# Mutating a nanobody against an NADPH-dependent FMN reductase

The starting design is a 122-residue nanobody (VHH) that sets all three CDR loops against a surface of helices, strands and loops on its target, an NADPH-dependent FMN reductase from Pseudomonadota. Every structure and binding outcome here comes from a prediction, with nothing measured.

Target sequence: MSLSVFALNCTLKPSPNDSSCELLLRQALGAFAERGAYGELLRAVDFNIKPGVSSDEGDGDDWPLLRSKILAADIFLLGTPIWLGHPSSVCQRVLERLDALLGETDDVGRMLSYGTVAGVAVVGNEDGAHHVSAQIFQGLNDLAFRWRPTP

Starting nanobody: EVQLVESGGGLVQPGRSLTLSCAASGFITRASIMGWYRQAPGKQRELVALIVGIRTYYADSVKGRFTISRDNAKNSIYLQMNSLRPEDTALYYCAKRWYFFDPDDLDDVDYWGQGTQVTVSS

Modelled complex:
Amino acid sequence: MSLSVFALNCTLKPSPNDSSCELLLRQALGAFAERGAYGELLRAVDFNIKPGVSSDEGDGDDWPLLRSKILAADIFLLGTPIWLGHPSSVCQRVLERLDALLGETDDVGRMLSYGTVAGVAVVGNEDGAHHVSAQIFQGLNDLAFRWRPTP
Amino acid sequence: EVQLVESGGGLVQPGRSLTLSCAASGFITRASIMGWYRQAPGKQRELVALIVGIRTYYADSVKGRFTISRDNAKNSIYLQMNSLRPEDTALYYCAKRWYFFDPDDLDDVDYWGQGTQVTVSS
């Protein structure tokens, strides 16, 4: 069957405001679709993502829903604009919430992120984009997201 | 596979109210981009409302009169239609989108319901 892709856009303004990061993620999803991997694209700010490092921060927290979409996907794309040389505050919030995966395993002892390959999409100047992409990639790799070679 | 089943349509007088329901099967959650579209006779299908997470979005023609909502426990979305007008007469469709932008782009709808008829007359 086809592979699934879930893209999460960490732009600051809610839908339906314009986003350069969204355009980049749409292009990435188009490239995956040409290779038979189909996906969804959501904006993180359209959800109430409470601060915290637990998988569920309780009352009104939408993170568990986004977390389950990430873990159900074969490919997870995390997109962010660059602000002051860093990922957006929204992206940082998402990375902080992903930290809970360090303490979670499935029925056979694997990290829950085991079956998901992660990728990063960054919008900004070239130097900032390389720096921010590397930081995010290392964080995702530390959380045991796997890198899967593309054909 | 997602299946979407609308209900609640009917014949109503102008100025009255009606509530449409859409029951979803499959993996529909608060993180799903859900909405209502409508198609009047001889016209193209058009957006009415969308809901995802904490966000709602309405077509200009229905703002202030229609309200979209979701009941996560029942895996359902609703459209409360107040102050109905004859121009609201249409077949109303529940829909799930893979992508929010551009809400008028019907190619981005993954799943359609069968539709429920709303007729505002007399």

Numbering is sequential along each chain, with no antibody scheme applied. In CDR1, T29 and R30 lie against target L65, and R30 forms a salt bridge with target D62. Binder A31 meets target F47 and K69, while binder I33 covers target L42. CDR2 sits around target D46 and F47, with binder Y57 reaching target P16. In CDR3, an aromatic run from W98 to F101 spans target E40, L41, R26, S15 and P16.

Each variant is made from, and compared with, the incumbent, meaning the best design so far.

## R55S

R55S, in CDR2, leaves predicted affinity about where it was. The arginine rests against target P14, forms a salt bridge with target D46 and hydrogen bonds to the backbone of target V45. Serine gives those up but still touches D46 and hydrogen bonds to it, which may be adequate compensation. Packing also lapses between binder R30 and target D62, and between binder I54 and target F47. The starting design remains the incumbent.

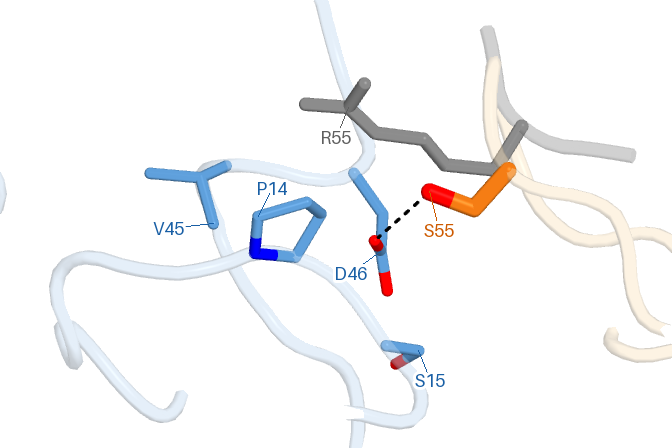
R55S beside target P14, S15, V45 and D46, with the old side chain in gray, the new one in orange and target residues in blue. These views use one predicted model apiece and draw its polar contacts as dashes; a bond that most other predictions lack is treated as absent in the text.

## G53K

G53K, also in CDR2, is strongly disfavored by the calculation. The glycine only grazes target D46 and F47, and the lysine variant cannot be placed on the target with confidence. A positive charge near D46 looks attractive on paper, but there may be no room for it, or the loop may need a backbone shape that glycine adopts most easily. G53 stays.

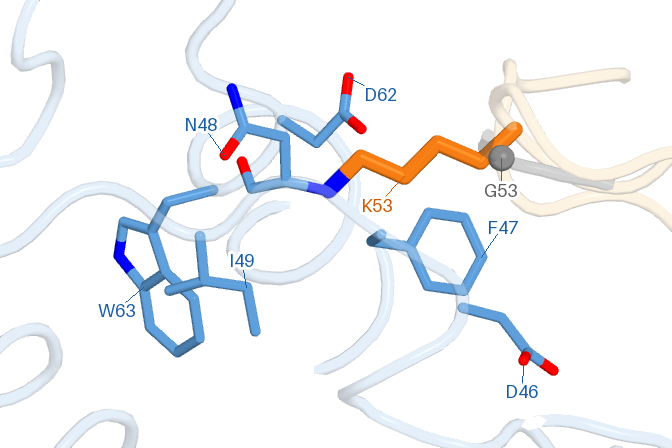
G53K overlaid on the earlier design's pose, near target D46, F47, N48 and D62.

## R55K

The predicted effect of R55K is strongly negative, and the mutation is dropped. No reliable pose emerges to compare with arginine's hold on target P14, V45 and D46. Lysine keeps the charge but lacks the flat guanidinium group that can donate hydrogen bonds in several directions. Since neutral serine is tolerated, local geometry probably matters more here than charge.

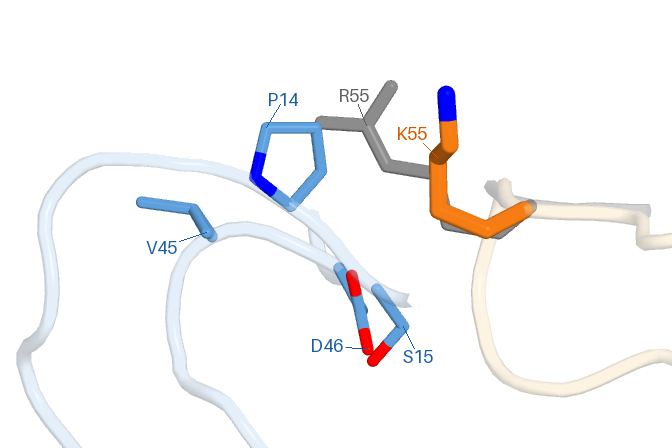
R55K with target P14, S15, V45 and D46.

## Y57W

Y57W, in CDR2, is computed to be roughly neutral. Both rings lie against target P16, a common pairing of an aromatic face with proline, and the larger indole finds no further partner. Elsewhere, binder W98 picks up target L29 while binder R30 stops packing against target D62. The incumbent keeps tyrosine.

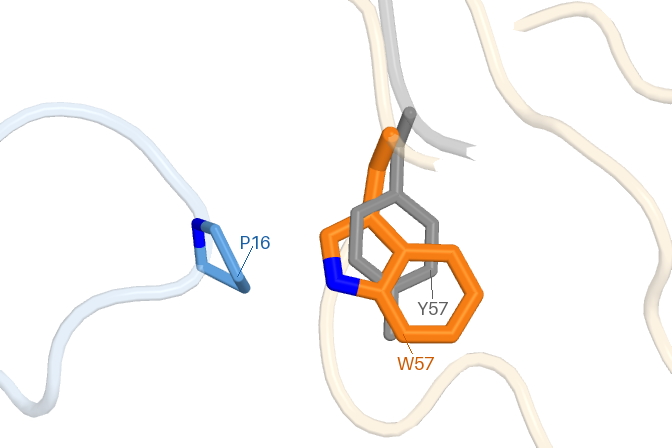
Y57W next to target P16.

## R55H

With R55H, predicted affinity is much lower. Arginine's contacts with target P14, V45 and D46 give way to a complex too uncertain to interpret. Histidine is shorter, more rigid and mostly uncharged, so perhaps it can copy neither arginine's reach nor serine's compact hydrogen bond. R55 is retained.

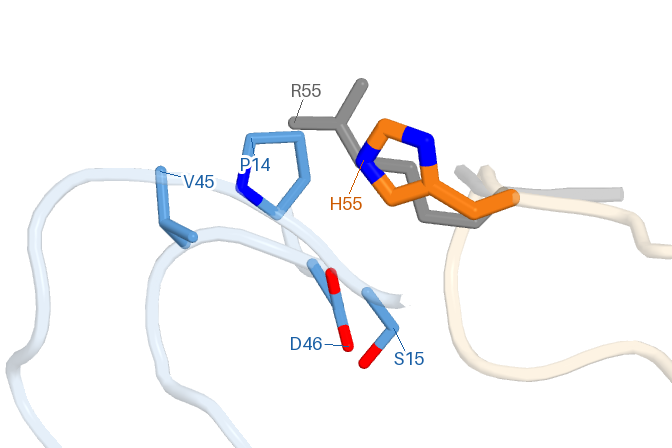
R55H alongside target P14, S15, V45 and D46.

## G53F

G53F is computed to be highly unfavorable and is set aside. Where glycine brushes target D46 and F47, phenylalanine yields no trustworthy pose. A hydrophobic ring fares as poorly as lysine, which suggests a problem of space or backbone shape.

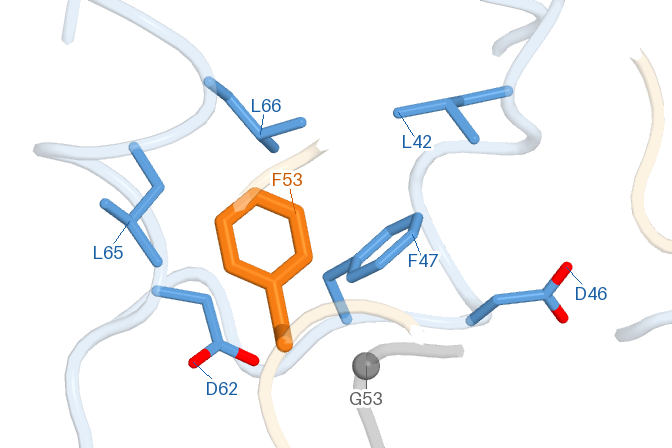
G53F among target L42, D46, F47, D62, L65 and L66.

## Y99W

Y99W, in CDR3, makes little difference to predicted affinity. Tryptophan keeps tyrosine's contacts with target R26 and L41 and extends to target L29. Binder F101 also reaches target R26, while binder R30 loses its packing against target D62. The wider coverage brings no clear computed benefit, so Y99 stays.

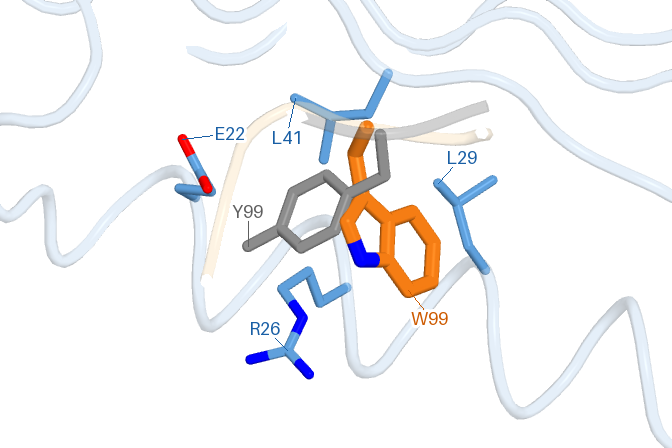
Y99W with target E22, R26, L29 and L41.

## W98R

W98R, in CDR3, is strongly favored by the calculation and becomes the incumbent. Tryptophan simply leans on target E40. Arginine lies along both Y38 and E40 of the target, and its backbone hydrogen bonds to that of target L41. The neighbors join in: binder Y99 now touches target E40, and binder D110 packs against target Y38 and hydrogen bonds to it. Binder R30 gives up its packing against target D62.

A flexible, positive side chain plausibly suits the area around an acidic residue better than a bulky indole, letting CDR3 settle against the target strand. No R98 salt bridge appears, though, so the gain may owe as much to fit as to charge.

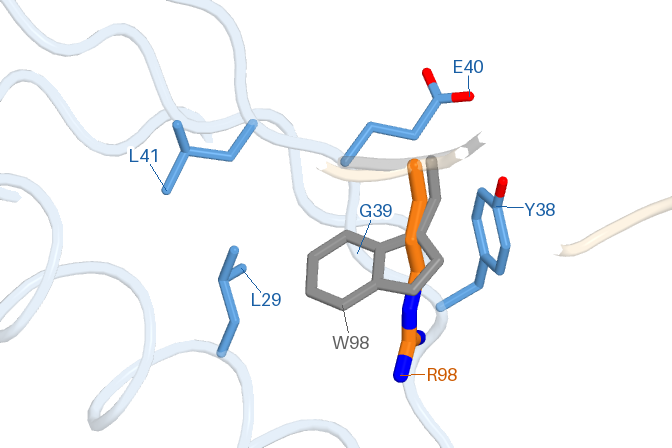
W98R beside target L29, Y38, G39, E40 and L41.

## G53F again

Applied to the new incumbent, G53F has a large negative predicted effect. Glycine's light touch on target D46 and F47 is once more replaced by an unreliable pose. The improvement in CDR3 apparently does nothing to relieve the constraint in CDR2, and G53 is kept.

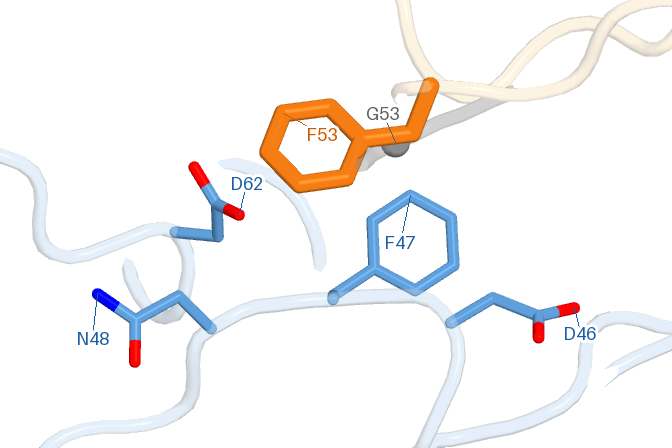
G53F near target D46, F47, N48 and D62.

## R98G

Predicted affinity is far lower with R98G. Glycine hardly reaches target E40 and L41, and both the packing against target Y38 and the backbone hydrogen bond to L41 disappear. Binder D110 lets go of target Y38, and binder Y99 of target E40, although binder F101 gains target E22.

Glycine could in principle make the same backbone bond, so its loss suggests that the arginine side chain helps hold the loop in position. R98 carries forward.

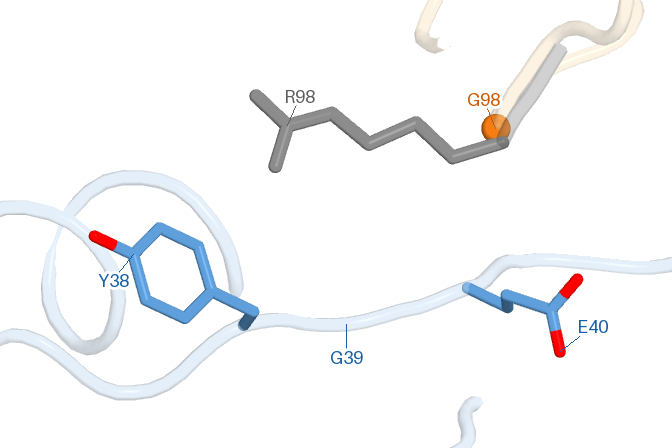
R98G with target Y38, G39 and E40.

## Y57F

The calculation is essentially indifferent to Y57F. Phenylalanine rests on target P16 just as tyrosine does, so the hydroxyl seems dispensable. Together with Y57W, this suggests that any of these aromatic faces will serve. The incumbent is unchanged.

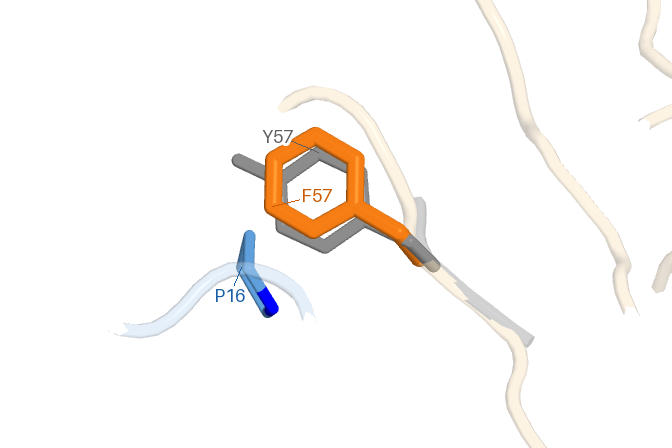
Y57F beside target P16.

## S32D

For S32D, in CDR1, the predicted effect is positive. Serine has no consistent target contact, whereas aspartate forms a salt bridge with target K69. It also sits close to the like charge of target E40, a cost that the gains apparently outweigh. In CDR3, binder K96 adds a hydrogen bond to target Y38. This variant, carrying both W98R and S32D, is now the incumbent.

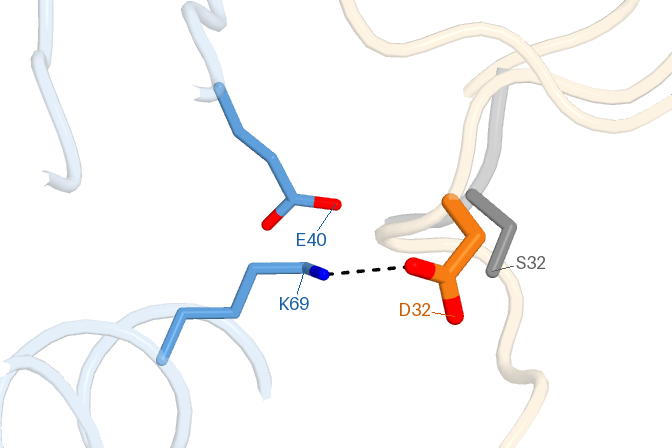
S32D with target E40 and K69.

## Y99E

Y99E comes out about level with the incumbent in predicted affinity. Tyrosine touches target R26, L29, E40 and L41. Glutamate keeps only R26 and L41 but forms a salt bridge with R26, while binder K96 loses its hydrogen bond to target Y38. This looks like an even trade of broad packing for a charge pair, and the mutation is not adopted.

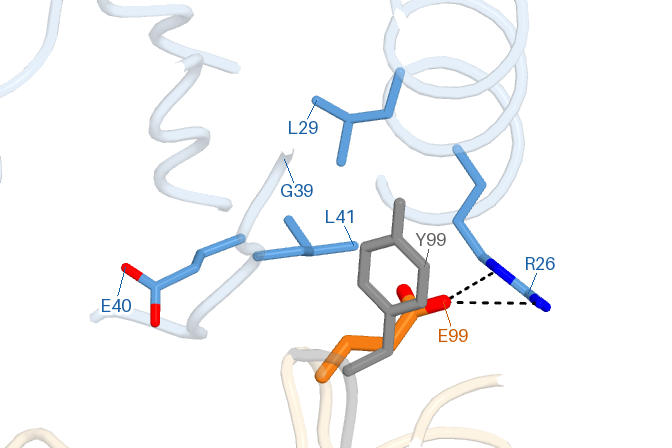
Y99E among target R26, L29, G39, E40 and L41.

## G53D

The calculation heavily disfavors G53D, so glycine stays. This time there is a pose to inspect. Where glycine skims target D46 and F47, aspartate presses against F47 and brings its negative charge near target D62. Next door, binder I54 loses both its packing and its backbone hydrogen bond with target D46.

Repulsion may contribute, but it cannot explain the lysine and phenylalanine results. The simplest inference covering all three is that a side chain here disturbs how CDR2 seats on the target.

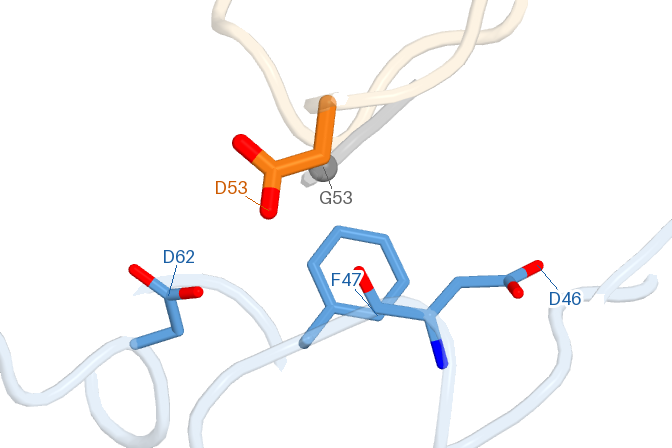
G53D next to target D46, F47 and D62.

## I54R

I54R, in CDR2, has no appreciable predicted effect. The backbone hydrogen bond to target D46 survives, while packing shifts from D46 to target N48. Binder R55 loses its hydrogen bond to the backbone of target V45. Position 54 seems to contribute mainly through its backbone, which would explain why such different side chains are accepted. The incumbent keeps isoleucine.

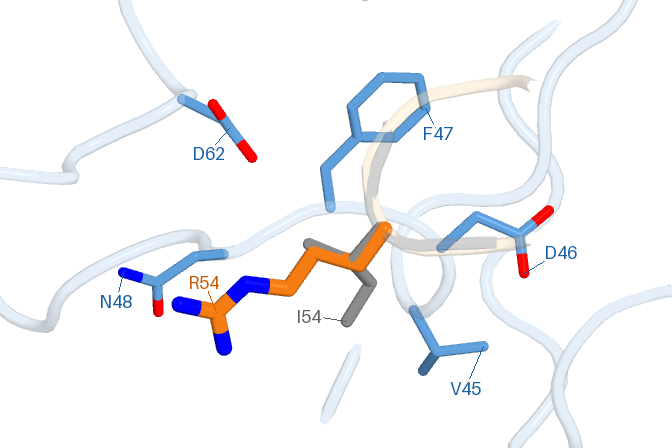
I54R alongside target V45, D46, F47, N48 and D62.

## A31Y

A31Y, in CDR1, is computed to be very unfavorable and is not kept. Alanine nestles against target F47, L65 and K69. Tyrosine retains F47 and L65, leaves K69 and reaches target D62, making a hydrogen bond there. Binder V52 gains contact with target D46, but binder R30 loses its salt bridge to target D62 and its packing against target L65. The ring probably crowds R30 out of a more useful arrangement.

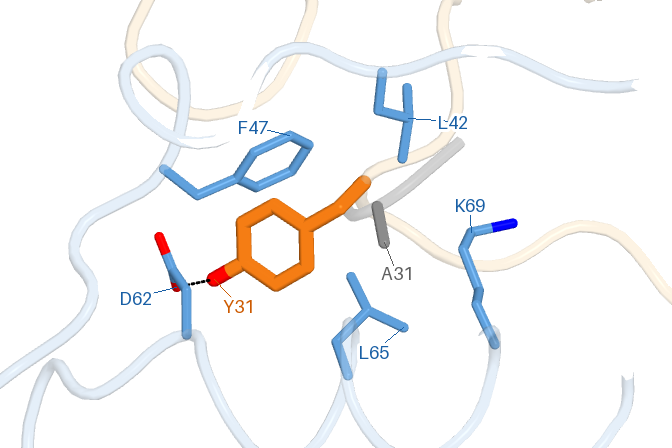
A31Y among target L42, F47, D62, L65 and K69.

## The final design

The best design overall combines W98R and S32D, and its predicted affinity is much higher than that of the start.

Final nanobody: EVQLVESGGGLVQPGRSLTLSCAASGFITRADIMGWYRQAPGKQRELVALIVGIRTYYADSVKGRFTISRDNAKNSIYLQMNSLRPEDTALYYCAKRRYFFDPDDLDDVDYWGQGTQVTVSS

Its modelled interface also shows salt bridges from binder K96 to target E40 and from binder D108 to target R26, while binder D110 sits near the like charge of E40. Confidence in this interface is moderate, so individual contacts deserve some caution.

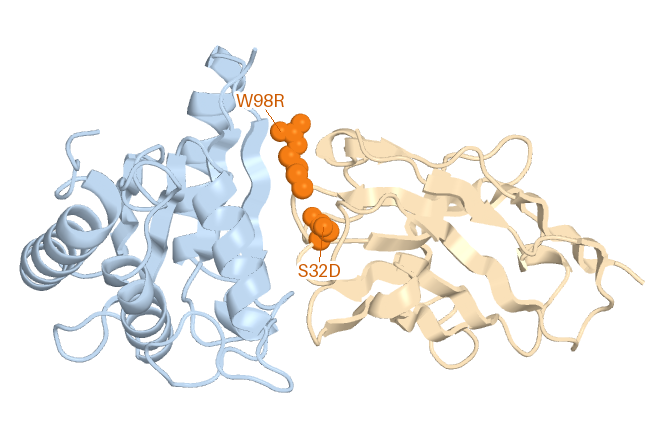
The whole final complex, with the target in pale blue, the binder in pale orange and the side chains changed by W98R and S32D as orange spheres.

## What this target wants from a binder

The predictions favor a CDR3 that lies closely along the target strand from Y38 to L41, with arginine at binder position 98 far ahead of tryptophan or glycine. In CDR1 they favor aspartate at 32 to pair with target K69, and a small alanine at 31 that leaves binder R30 free to reach target D62. In CDR2 they favor glycine at 53, along with the backbone hydrogen bond from position 54 to target D46. At binder position 55, either arginine or serine can engage D46.

Other binder positions are more forgiving in the calculation. Position 57 accepts tyrosine, phenylalanine or tryptophan against target P16, position 54 accepts isoleucine or arginine, and position 99 can meet target R26 with tyrosine, tryptophan or glutamate.

The predictions argue against adding a side chain at 53, putting a large ring at 31, removing the side chain at 98, or treating lysine and histidine as safe substitutes for arginine at 55.